Interviewer: The target is a MutT/NUDIX family protein from Planococcaceae: MEMSNWKGAAGVCINEKNEVLLVLQGVPGEEKKWTVPAGGIEGAETVEQCCTREFFEETGLSVRVIEKLSTRAGEYEDSKVSFEVVYFKVEVTGGEIVLHREDEWIADVAWKPIAEIRELEMTYPDDAELIESLAVQ

The starting antibody Fv, numbered sequentially along each chain, is: VH: EVQLVESGGGLVQPGGSLRLSCAASGFTFRKLNTHWVRQAPGKGLEWVASISRRGSYTSYADSVKGRFTISADTSKNTAYLQMNSLRAEDTAVYYCARTYPFFPLAALFYWGQGTLVTVSS VL: DIQMTQSPSSLSASVGDRVTITCRASQSIDDFLAWYQQKPGKAPKLLIYSATKLHSGVPSRFSGSRSGTDFTLTISSLQPEDFATYYCQQLWDIVLQRYTFGQGTKVEIK

Predicted starting complex, target first:
Amino acid sequence: MEMSNWKGAAGVCINEKNEVLLVLQGVPGEEKKWTVPAGGIEGAETVEQCCTREFFEETGLSVRVIEKLSTRAGEYEDSKVSFEVVYFKVEVTGGEIVLHREDEWIADVAWKPIAEIRELEMTYPDDAELIESLAVQ
Amino acid sequence: EVQLVESGGGLVQPGGSLRLSCAASGFTFRKLNTHWVRQAPGKGLEWVASISRRGSYTSYADSVKGRFTISADTSKNTAYLQMNSLRAEDTAVYYCARTYPFFPLAALFYWGQGTLVTVSS
Amino acid sequence: DIQMTQSPSSLSASVGDRVTITCRASQSIDDFLAWYQQKPGKAPKLLIYSATKLHSGVPSRFSGSRSGTDFTLTISSLQPEDFATYYCQQLWDIVLQRYTFGQGTKVEIK
Repeated sequence: MEMSNWKGAAGVCINEKNEVLLVLQGVPGEEKKWTVPAGGIEGAETVEQCCTREFFEETGLSVRVIEKLSTRAGEYEDSKVSFEVVYFKVEVTGGEIVLHREDEWIADVAWKPIAEIRELEMTYPDDAELIESLAVQ
Repeated sequence: EVQLVESGGGLVQPGGSLRLSCAASGFTFRKLNTHWVRQAPGKGLEWVASISRRGSYTSYADSVKGRFTISADTSKNTAYLQMNSLRAEDTAVYYCARTYPFFPLAALFYWGQGTLVTVSS
Repeated sequence: DIQMTQSPSSLSASVGDRVTITCRASQSIDDFLAWYQQKPGKAPKLLIYSATKLHSGVPSRFSGSRSGTDFTLTISSLQPEDFATYYCQQLWDIVLQRYTFGQGTKVEIK
């Protein structure tokens, strides 16, 4: 059983004003882009635990998983390698936004209007469609 | 300012052991993945081993698997490469390098100056 | 494993020449490719990340491009300090974290 299977999770958090919580991140000194809080599974945690852990680490906010939204997955041809990123809808349960200044990776954490999402420089532009589908009308 | 400093290289006989260290300053260890890359005299770059930013995942080139162990001590902002059962073909300059865990921007942005390991009787 | 086939293995060029170095991946690696420059006795230096993005402080005569699994490093007008060995590296294999290098291209004075 030598099949490699990378797994990660991403959290989509939308507030009552139709704003999504995003992080502005990237290489220090280079152009940074907006993304939903996300990361790979570490240790024996579940994908839900990964989502909440990464969300807290990157934003300072504690969240709970409400529902699974989608899965981005793929595999390489001839490959024993697959990857999977599970997107969750999440809800804030506590904490406050904290920007760790010693963390040169993340430059900003902010609520961004979903109506303007297509105008943002996003790390994964396809996330915009998912985020727009969750707006409250 | 980010700096990576390797240490622990030297002359060792075949079958011997060495432990390399990679000390970092200017950022916290847990923010970056750490890699060892070696270069034999007159040869190209060869990836050797990687450890994730939290130390929970490691990977090794087939040529060193079972003989080398990568580890990390986040309290000292230091990564290690324990090299056992050394062979003549392990003779190389060993660089440590670090990358961000951010997928589309992955690259070895930070490199140390290297430490020489010579395996010779 | 993902193989990176780099060509040519060496080339001779004059100051002012346009130099092109190619790297081919054995499978799709999206934009997860970096280019490095290495001078004798020195550590490698990052030039290009994410296939096309110029690292801070690197001269604008360096550029990267991608067409499918073919990646190109271009030096638009070769300078004396550009005589070095250049390596590509894939960083796509995030599951296995087996980050392979091309064999290198030595750029020599003609």

Designer: Every structure and outcome here is computed rather than measured.

Interviewer: Are heavy-chain Arg30 to Ser and Leu105 to Glu worth keeping?

Designer: Yes, predicted binding improves, making this the parent. The starting antibody has no reliable placement, and neither new residue steadily touches the target, so contacts don't explain the gain.

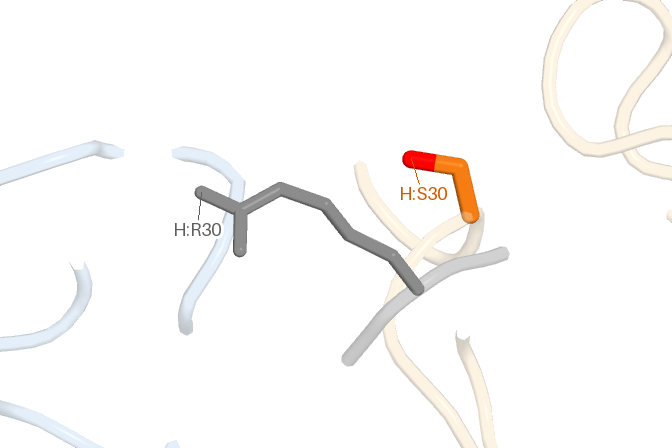
Heavy-chain Arg30 to Ser, old binder overlaid on the new pose, with the old side chain gray, the new orange, and no target residue (otherwise blue) close enough to draw. Here and below, any dashes link polar atoms that lie close in one sampled model; the discussion ignores those that don't recur across predictions.

Interviewer: I can only afford improvements. Does heavy-chain Phe103 to Pro qualify?

Designer: It doesn't; predicted binding drops. This CDR-H3 ring rests against target Trp6, and the pose becomes uncertain with proline, which removes the aromatic surface and constrains the backbone.

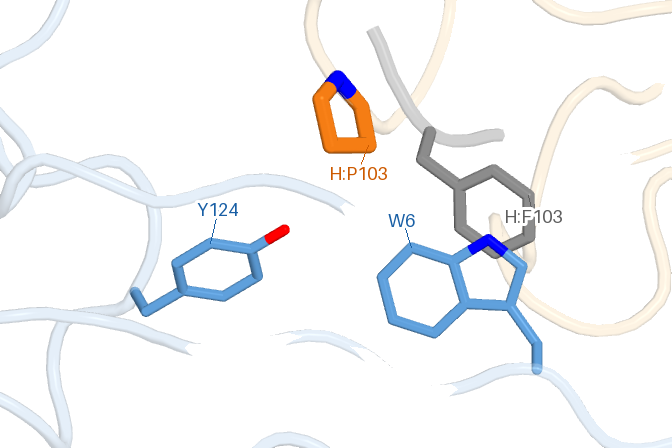
Heavy-chain Phe103 to Pro, with target Trp6 and Tyr124.

Interviewer: What do you anticipate from heavy-chain Phe109 to Leu with light-chain Ser56 to Lys?

Designer: A large predicted decline. In the parent, Phe109 in CDR-H3 meets target Val27, and Ser56 in CDR-L2 grazes target Glu30. The variant cannot be placed reliably, and either mutation could be responsible.

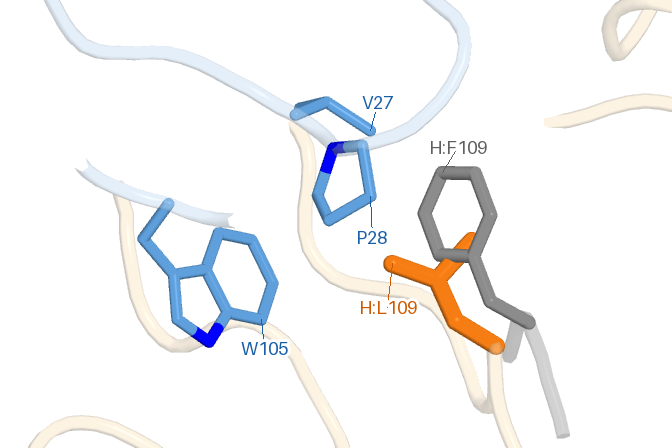
Heavy-chain Phe109 to Leu, with target Val27, Pro28 and Trp105.

Interviewer: Is heavy-chain Phe103 to Tyr with light-chain Tyr49 to Gln favourable or unfavourable?

Designer: Unfavourable, as modelled, with no dependable pose. The pair alters the ring against target Trp6 and removes a framework tyrosine that touches target Val27 and hydrogen-bonds to target Glu30.

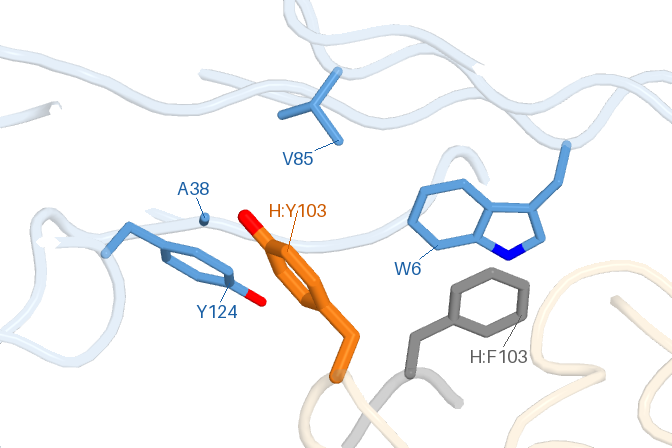
Heavy-chain Phe103 to Tyr, with target Trp6, Val85 and Tyr124.

Interviewer: Does heavy-chain Phe29 to His improve binding?

Designer: Yes, in the prediction, and it carries forward. This CDR-H1 position loses its contact with target Glu104, but heavy-chain Phe103 gains target Phe83, and light-chain Val95 trades target Val81 for Tyr76. The benefit may be indirect.

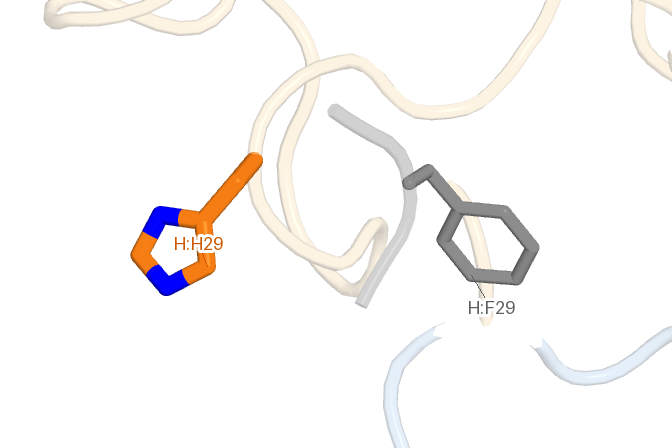
Heavy-chain Phe29 to His, old binder overlaid on the new pose, with no target residue close enough to draw.

Interviewer: Would heavy-chain Arg54 to Leu with light-chain Ile94 to Val be worth adopting?

Designer: No, predicted binding declines. Leu54 in CDR-H2 still touches target Glu42 but loses arginine's salt bridges to target Glu42 and Glu57. Val94 in CDR-L3 keeps target Phe83, while neighbouring light-chain Asp93 loses a hydrogen bond to target Tyr76. Either loss could matter.

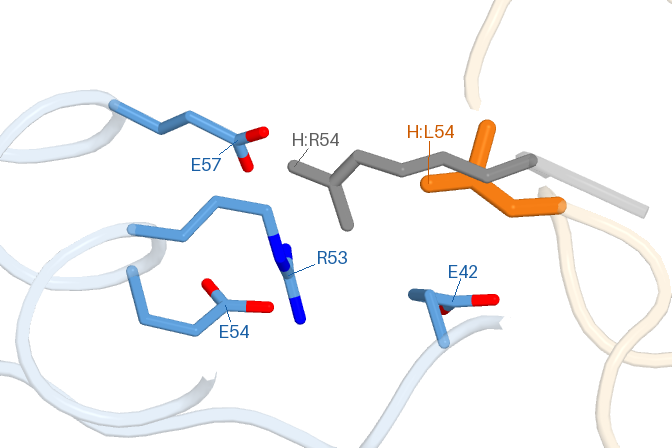
Heavy-chain Arg54 to Leu, with target Glu42, Arg53 and Glu57.

Interviewer: Do heavy-chain Ser56 to Leu and Phe109 to His earn a place in my budget?

Designer: They don't; predicted binding falls sharply, leaving no trustworthy pose. Leucine cannot replace the CDR-H2 serine's hydrogen bond to target Glu42, and histidine offers target Val27 a more polar partner.

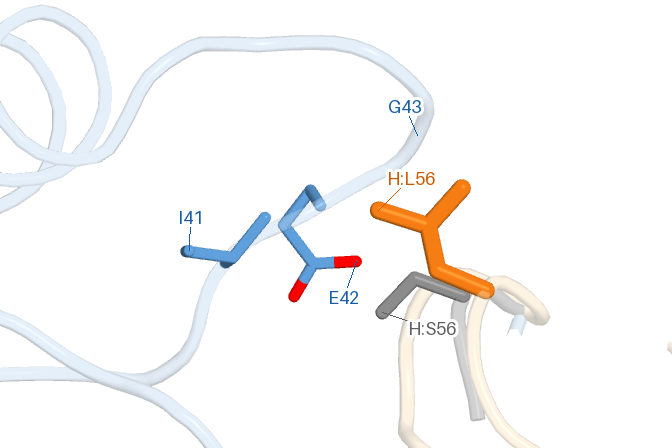
Heavy-chain Ser56 to Leu, overlaid on the parent's pose, with target Ile41, Glu42 and Gly43.

Interviewer: What would you expect from heavy-chain Ser52 to Val and Phe109 to Pro?

Designer: A steep predicted decline, with uncertain placement. Ser52 in CDR-H2 only brushes target Glu42, while Phe109 lies against target Val27. Suspicion of the Phe109 mutations grows, but none so far stands alone.

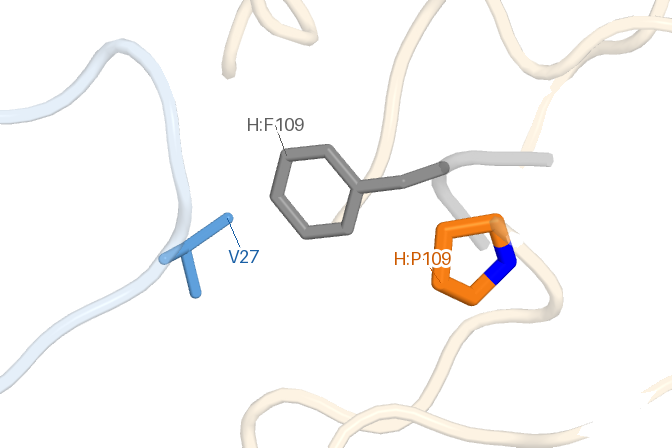
Heavy-chain Phe109 to Pro, with target Val27.

Interviewer: Is heavy-chain Phe103 to Ile favourable or unfavourable?

Designer: Unfavourable in the prediction. Phenylalanine nestles among target Trp6, Phe83 and Val85, and its backbone hydrogen-bonds to target Tyr124. Isoleucine retains only the Trp6 contact, suggesting that shape matters beyond being hydrophobic.

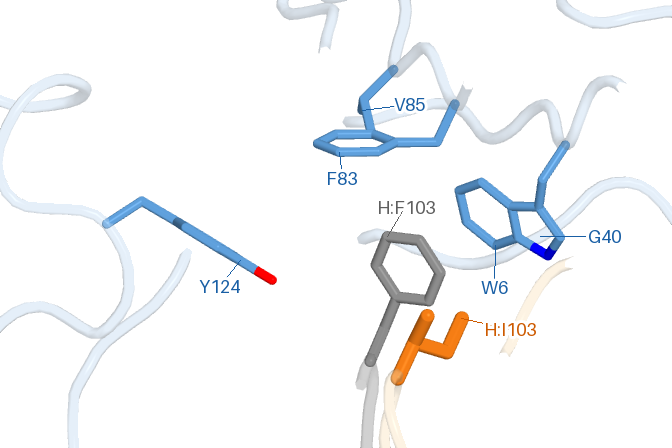
Heavy-chain Phe103 to Ile, with target Trp6, Phe83, Val85 and Tyr124.

Interviewer: Does heavy-chain Phe109 to Leu with light-chain Val95 to Ala improve binding?

Designer: No, predicted binding is far worse, and the pose is unresolved. Both side chains shrink, plausibly weakening the packing of Phe109 against target Val27 and of Val95, in CDR-L3, against target Ser4, Tyr76 and Ser82.

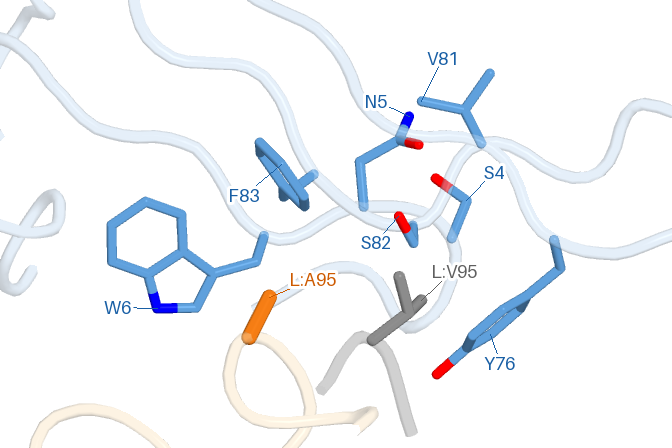
Light-chain Val95 to Ala, overlaid on the parent's pose, with target Ser4, Tyr76 and Ser82.

Interviewer: Are heavy-chain Tyr57 to Phe and Tyr100 to Trp worth keeping?

Designer: No, modelled binding declines greatly. Tyr57 in CDR-H2 contacts target Trp6, and Tyr100 in CDR-H3 contacts target Val27, Pro28 and Trp105. Both stay aromatic, yet no reliable pose remains, perhaps through the lost hydroxyl or the added bulk.

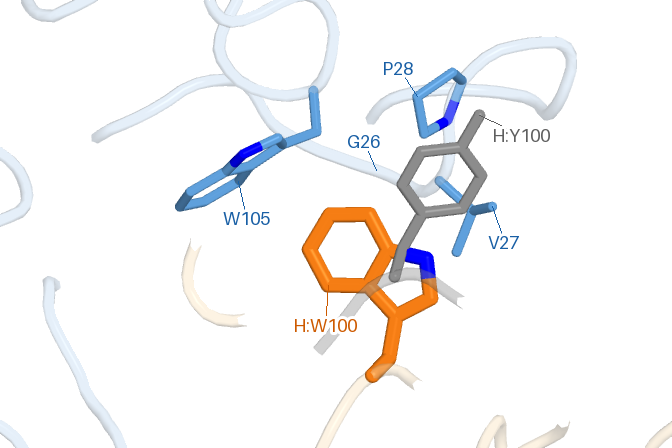
Heavy-chain Tyr100 to Trp, with target Val27, Pro28 and Trp105.

Interviewer: On the current parent, does heavy-chain Phe103 to Pro qualify for my budget?

Designer: It doesn't; predicted binding plunges, with no clear placement. Proline lacks both the aromatic ring that meets target Trp6, Phe83 and Val85 and a backbone NH, and may disrupt the hydrogen bond to target Tyr124.

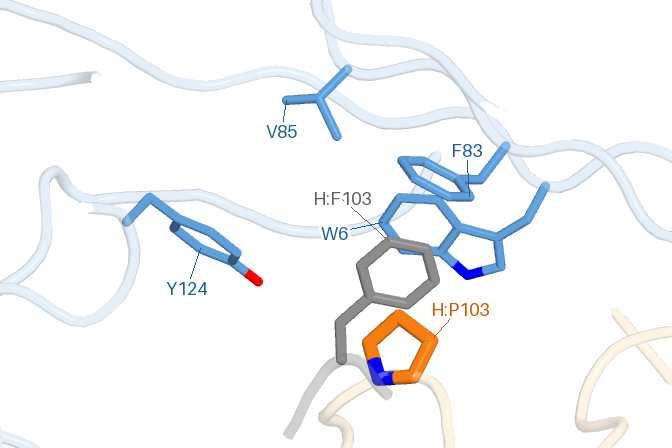
Heavy-chain Phe103 to Pro, with target Trp6, Phe83, Val85 and Tyr124.

Interviewer: What do you anticipate from light-chain Asp30 to Ser and Trp92 to Ile?

Designer: A predicted improvement, and both join the parent. In CDR-L1, Ser30 meets target Glu77, where aspartate has no steady partner. In CDR-L3, Ile92 sits against target Val81, whereas tryptophan only skims target Glu75. Removing negative charge near this acidic loop may help, but the whole pose shifts, so neither mutation gets sole credit.

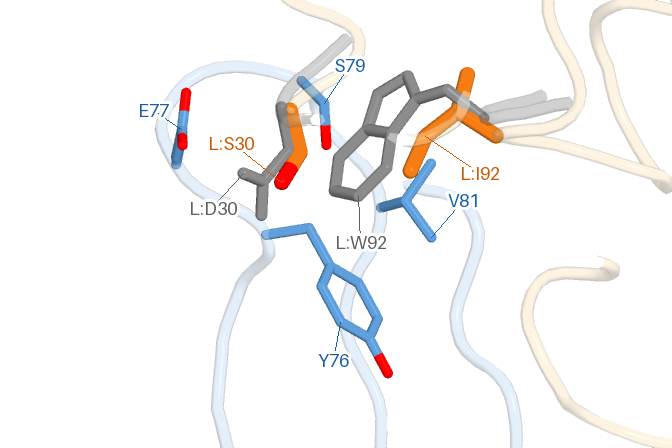
Light-chain Trp92 to Ile and Asp30 to Ser, old binder overlaid on the new pose, with target Tyr76, Glu77, Ser79 and Val81.

Interviewer: Is heavy-chain Tyr100 to Arg favourable or unfavourable?

Designer: Favourable, as computed, so it stays. Arginine keeps the contact with target Trp105 and gives up target Pro28. Elsewhere, heavy-chain Glu105 reaches target Val27 and light-chain Gln27 reaches target Met1. Positive charge may suit this acidic surface, though no Arg100 salt bridge appears in this step.

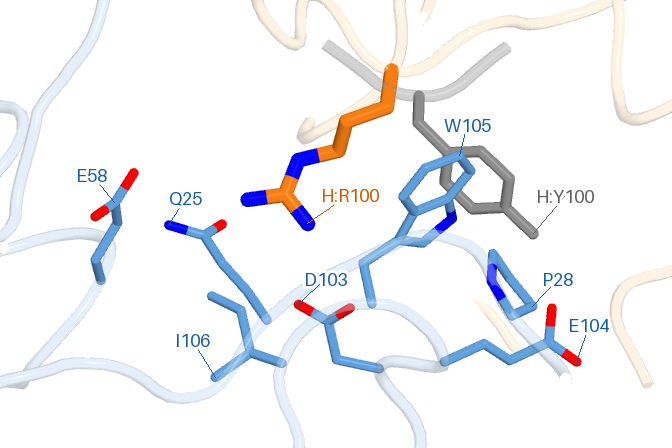
Heavy-chain Tyr100 to Arg, with target Gln25, Pro28, Glu58 and Trp105.

Interviewer: Does heavy-chain Phe109 to Tyr improve binding?

Designer: No, it makes predicted binding much worse. Tyrosine holds on to target Val27 but loses target Trp105. With just a hydroxyl added, this step suggests the site has little tolerance for extra size or polarity.

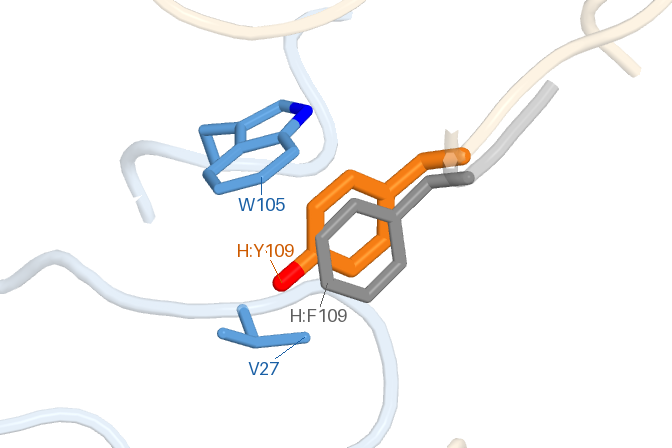
Heavy-chain Phe109 to Tyr, with target Val27 and Trp105.

Interviewer: Would light-chain Phe32 to Ser and Tyr49 to Met be worth adopting?

Designer: No, expected binding drops steeply and the pose becomes doubtful. Phe32 in CDR-L1 leans on target Tyr76, and Tyr49 on target Val27 and Glu30, hydrogen-bonding to the latter. Losing either ring could be costly.

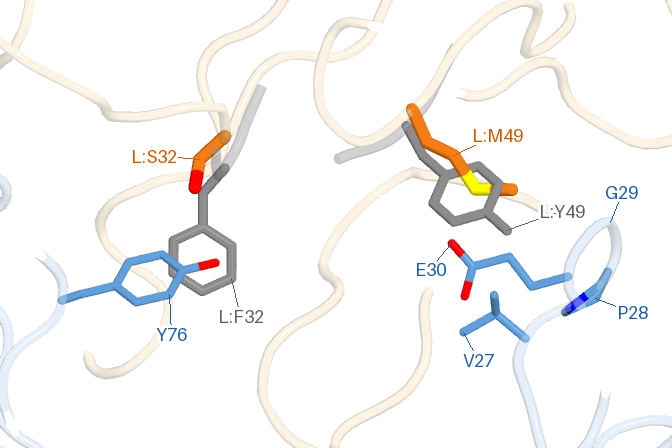
Light-chain Tyr49 to Met and Phe32 to Ser, with target Val27, Glu30 and Tyr76.

Interviewer: Do heavy-chain Arg53 to Lys and Arg54 to Leu qualify for my budget?

Designer: They do; predicted binding rises, and both are kept. In CDR-H2, Lys53 retains salt bridges to target Glu54 and Glu57. Leu54 forms none, but lies against target Arg53 without charge repulsion. Target Glu42 exchanges its salt bridges for hydrogen bonds from heavy-chain Ser52 and Ser56. Since Leu54 also features in an earlier decline, its value probably depends on context.

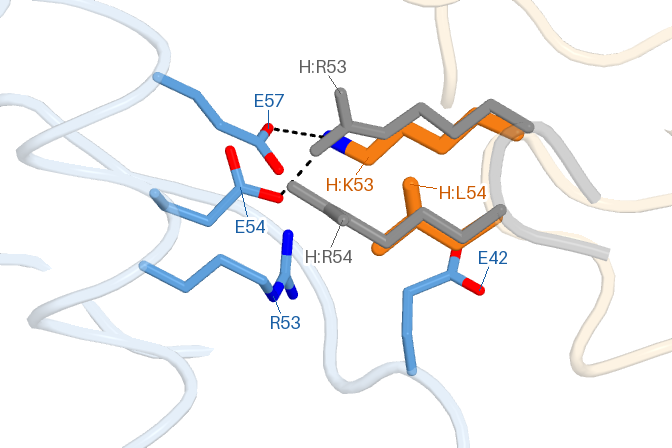
Heavy-chain Arg53 to Lys and Arg54 to Leu, with target Glu42, Arg53, Glu54 and Glu57.

Interviewer: Which design is best overall?

Designer: This last one, with a confidently modelled interface and far better predicted binding than the start. It carries heavy-chain His29, Ser30, Lys53, Leu54, Arg100 and Glu105, plus light-chain Ser30 and Ile92: VH: EVQLVESGGGLVQPGGSLRLSCAASGFTHSKLNTHWVRQAPGKGLEWVASISKLGSYTSYADSVKGRFTISADTSKNTAYLQMNSLRAEDTAVYYCARTRPFFPEAALFYWGQGTLVTVSS VL: DIQMTQSPSSLSASVGDRVTITCRASQSISDFLAWYQQKPGKAPKLLIYSATKLHSGVPSRFSGSRSGTDFTLTISSLQPEDFATYYCQQLIDIVLQRYTFGQGTKVEIK

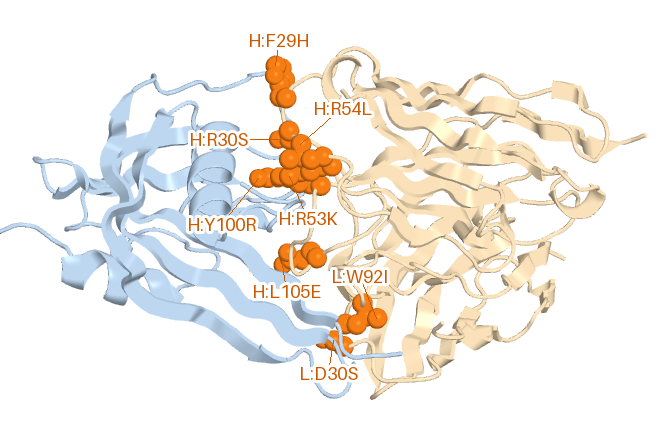
The final complex, target pale blue and binder pale orange, with side chains that differ from the start as orange spheres.

Interviewer: What does this target want from a binder?

Designer: The predictions favour phenylalanine at heavy-chain 109, against target Val27 and Trp105, and at heavy-chain 103, which ends up against target Gln25. The light chain adds hydrophobic packing: Phe32 and Ile92 on target Tyr76, Tyr49 on target Val27, and Ile94 and Val95 on target Trp6, though no step isolates these.

For the acidic patches, they favour well-placed positive charges and hydrogen bonders. Heavy-chain Lys53 pairs with target Glu54 and Glu57, and heavy-chain Arg100 with target Glu58. Heavy-chain serines 52 and 56 meet target Glu42, heavy-chain Ser30 meets target Asp103, and light-chain Ser30 sits beside target Glu77.

They disfavour replacing either CDR-H3 phenylalanine, 103 or 109, even conservatively. More tentatively, avoid stripping the light-chain rings, putting negative charge near target Glu77, or crowding positive charge around target Arg53.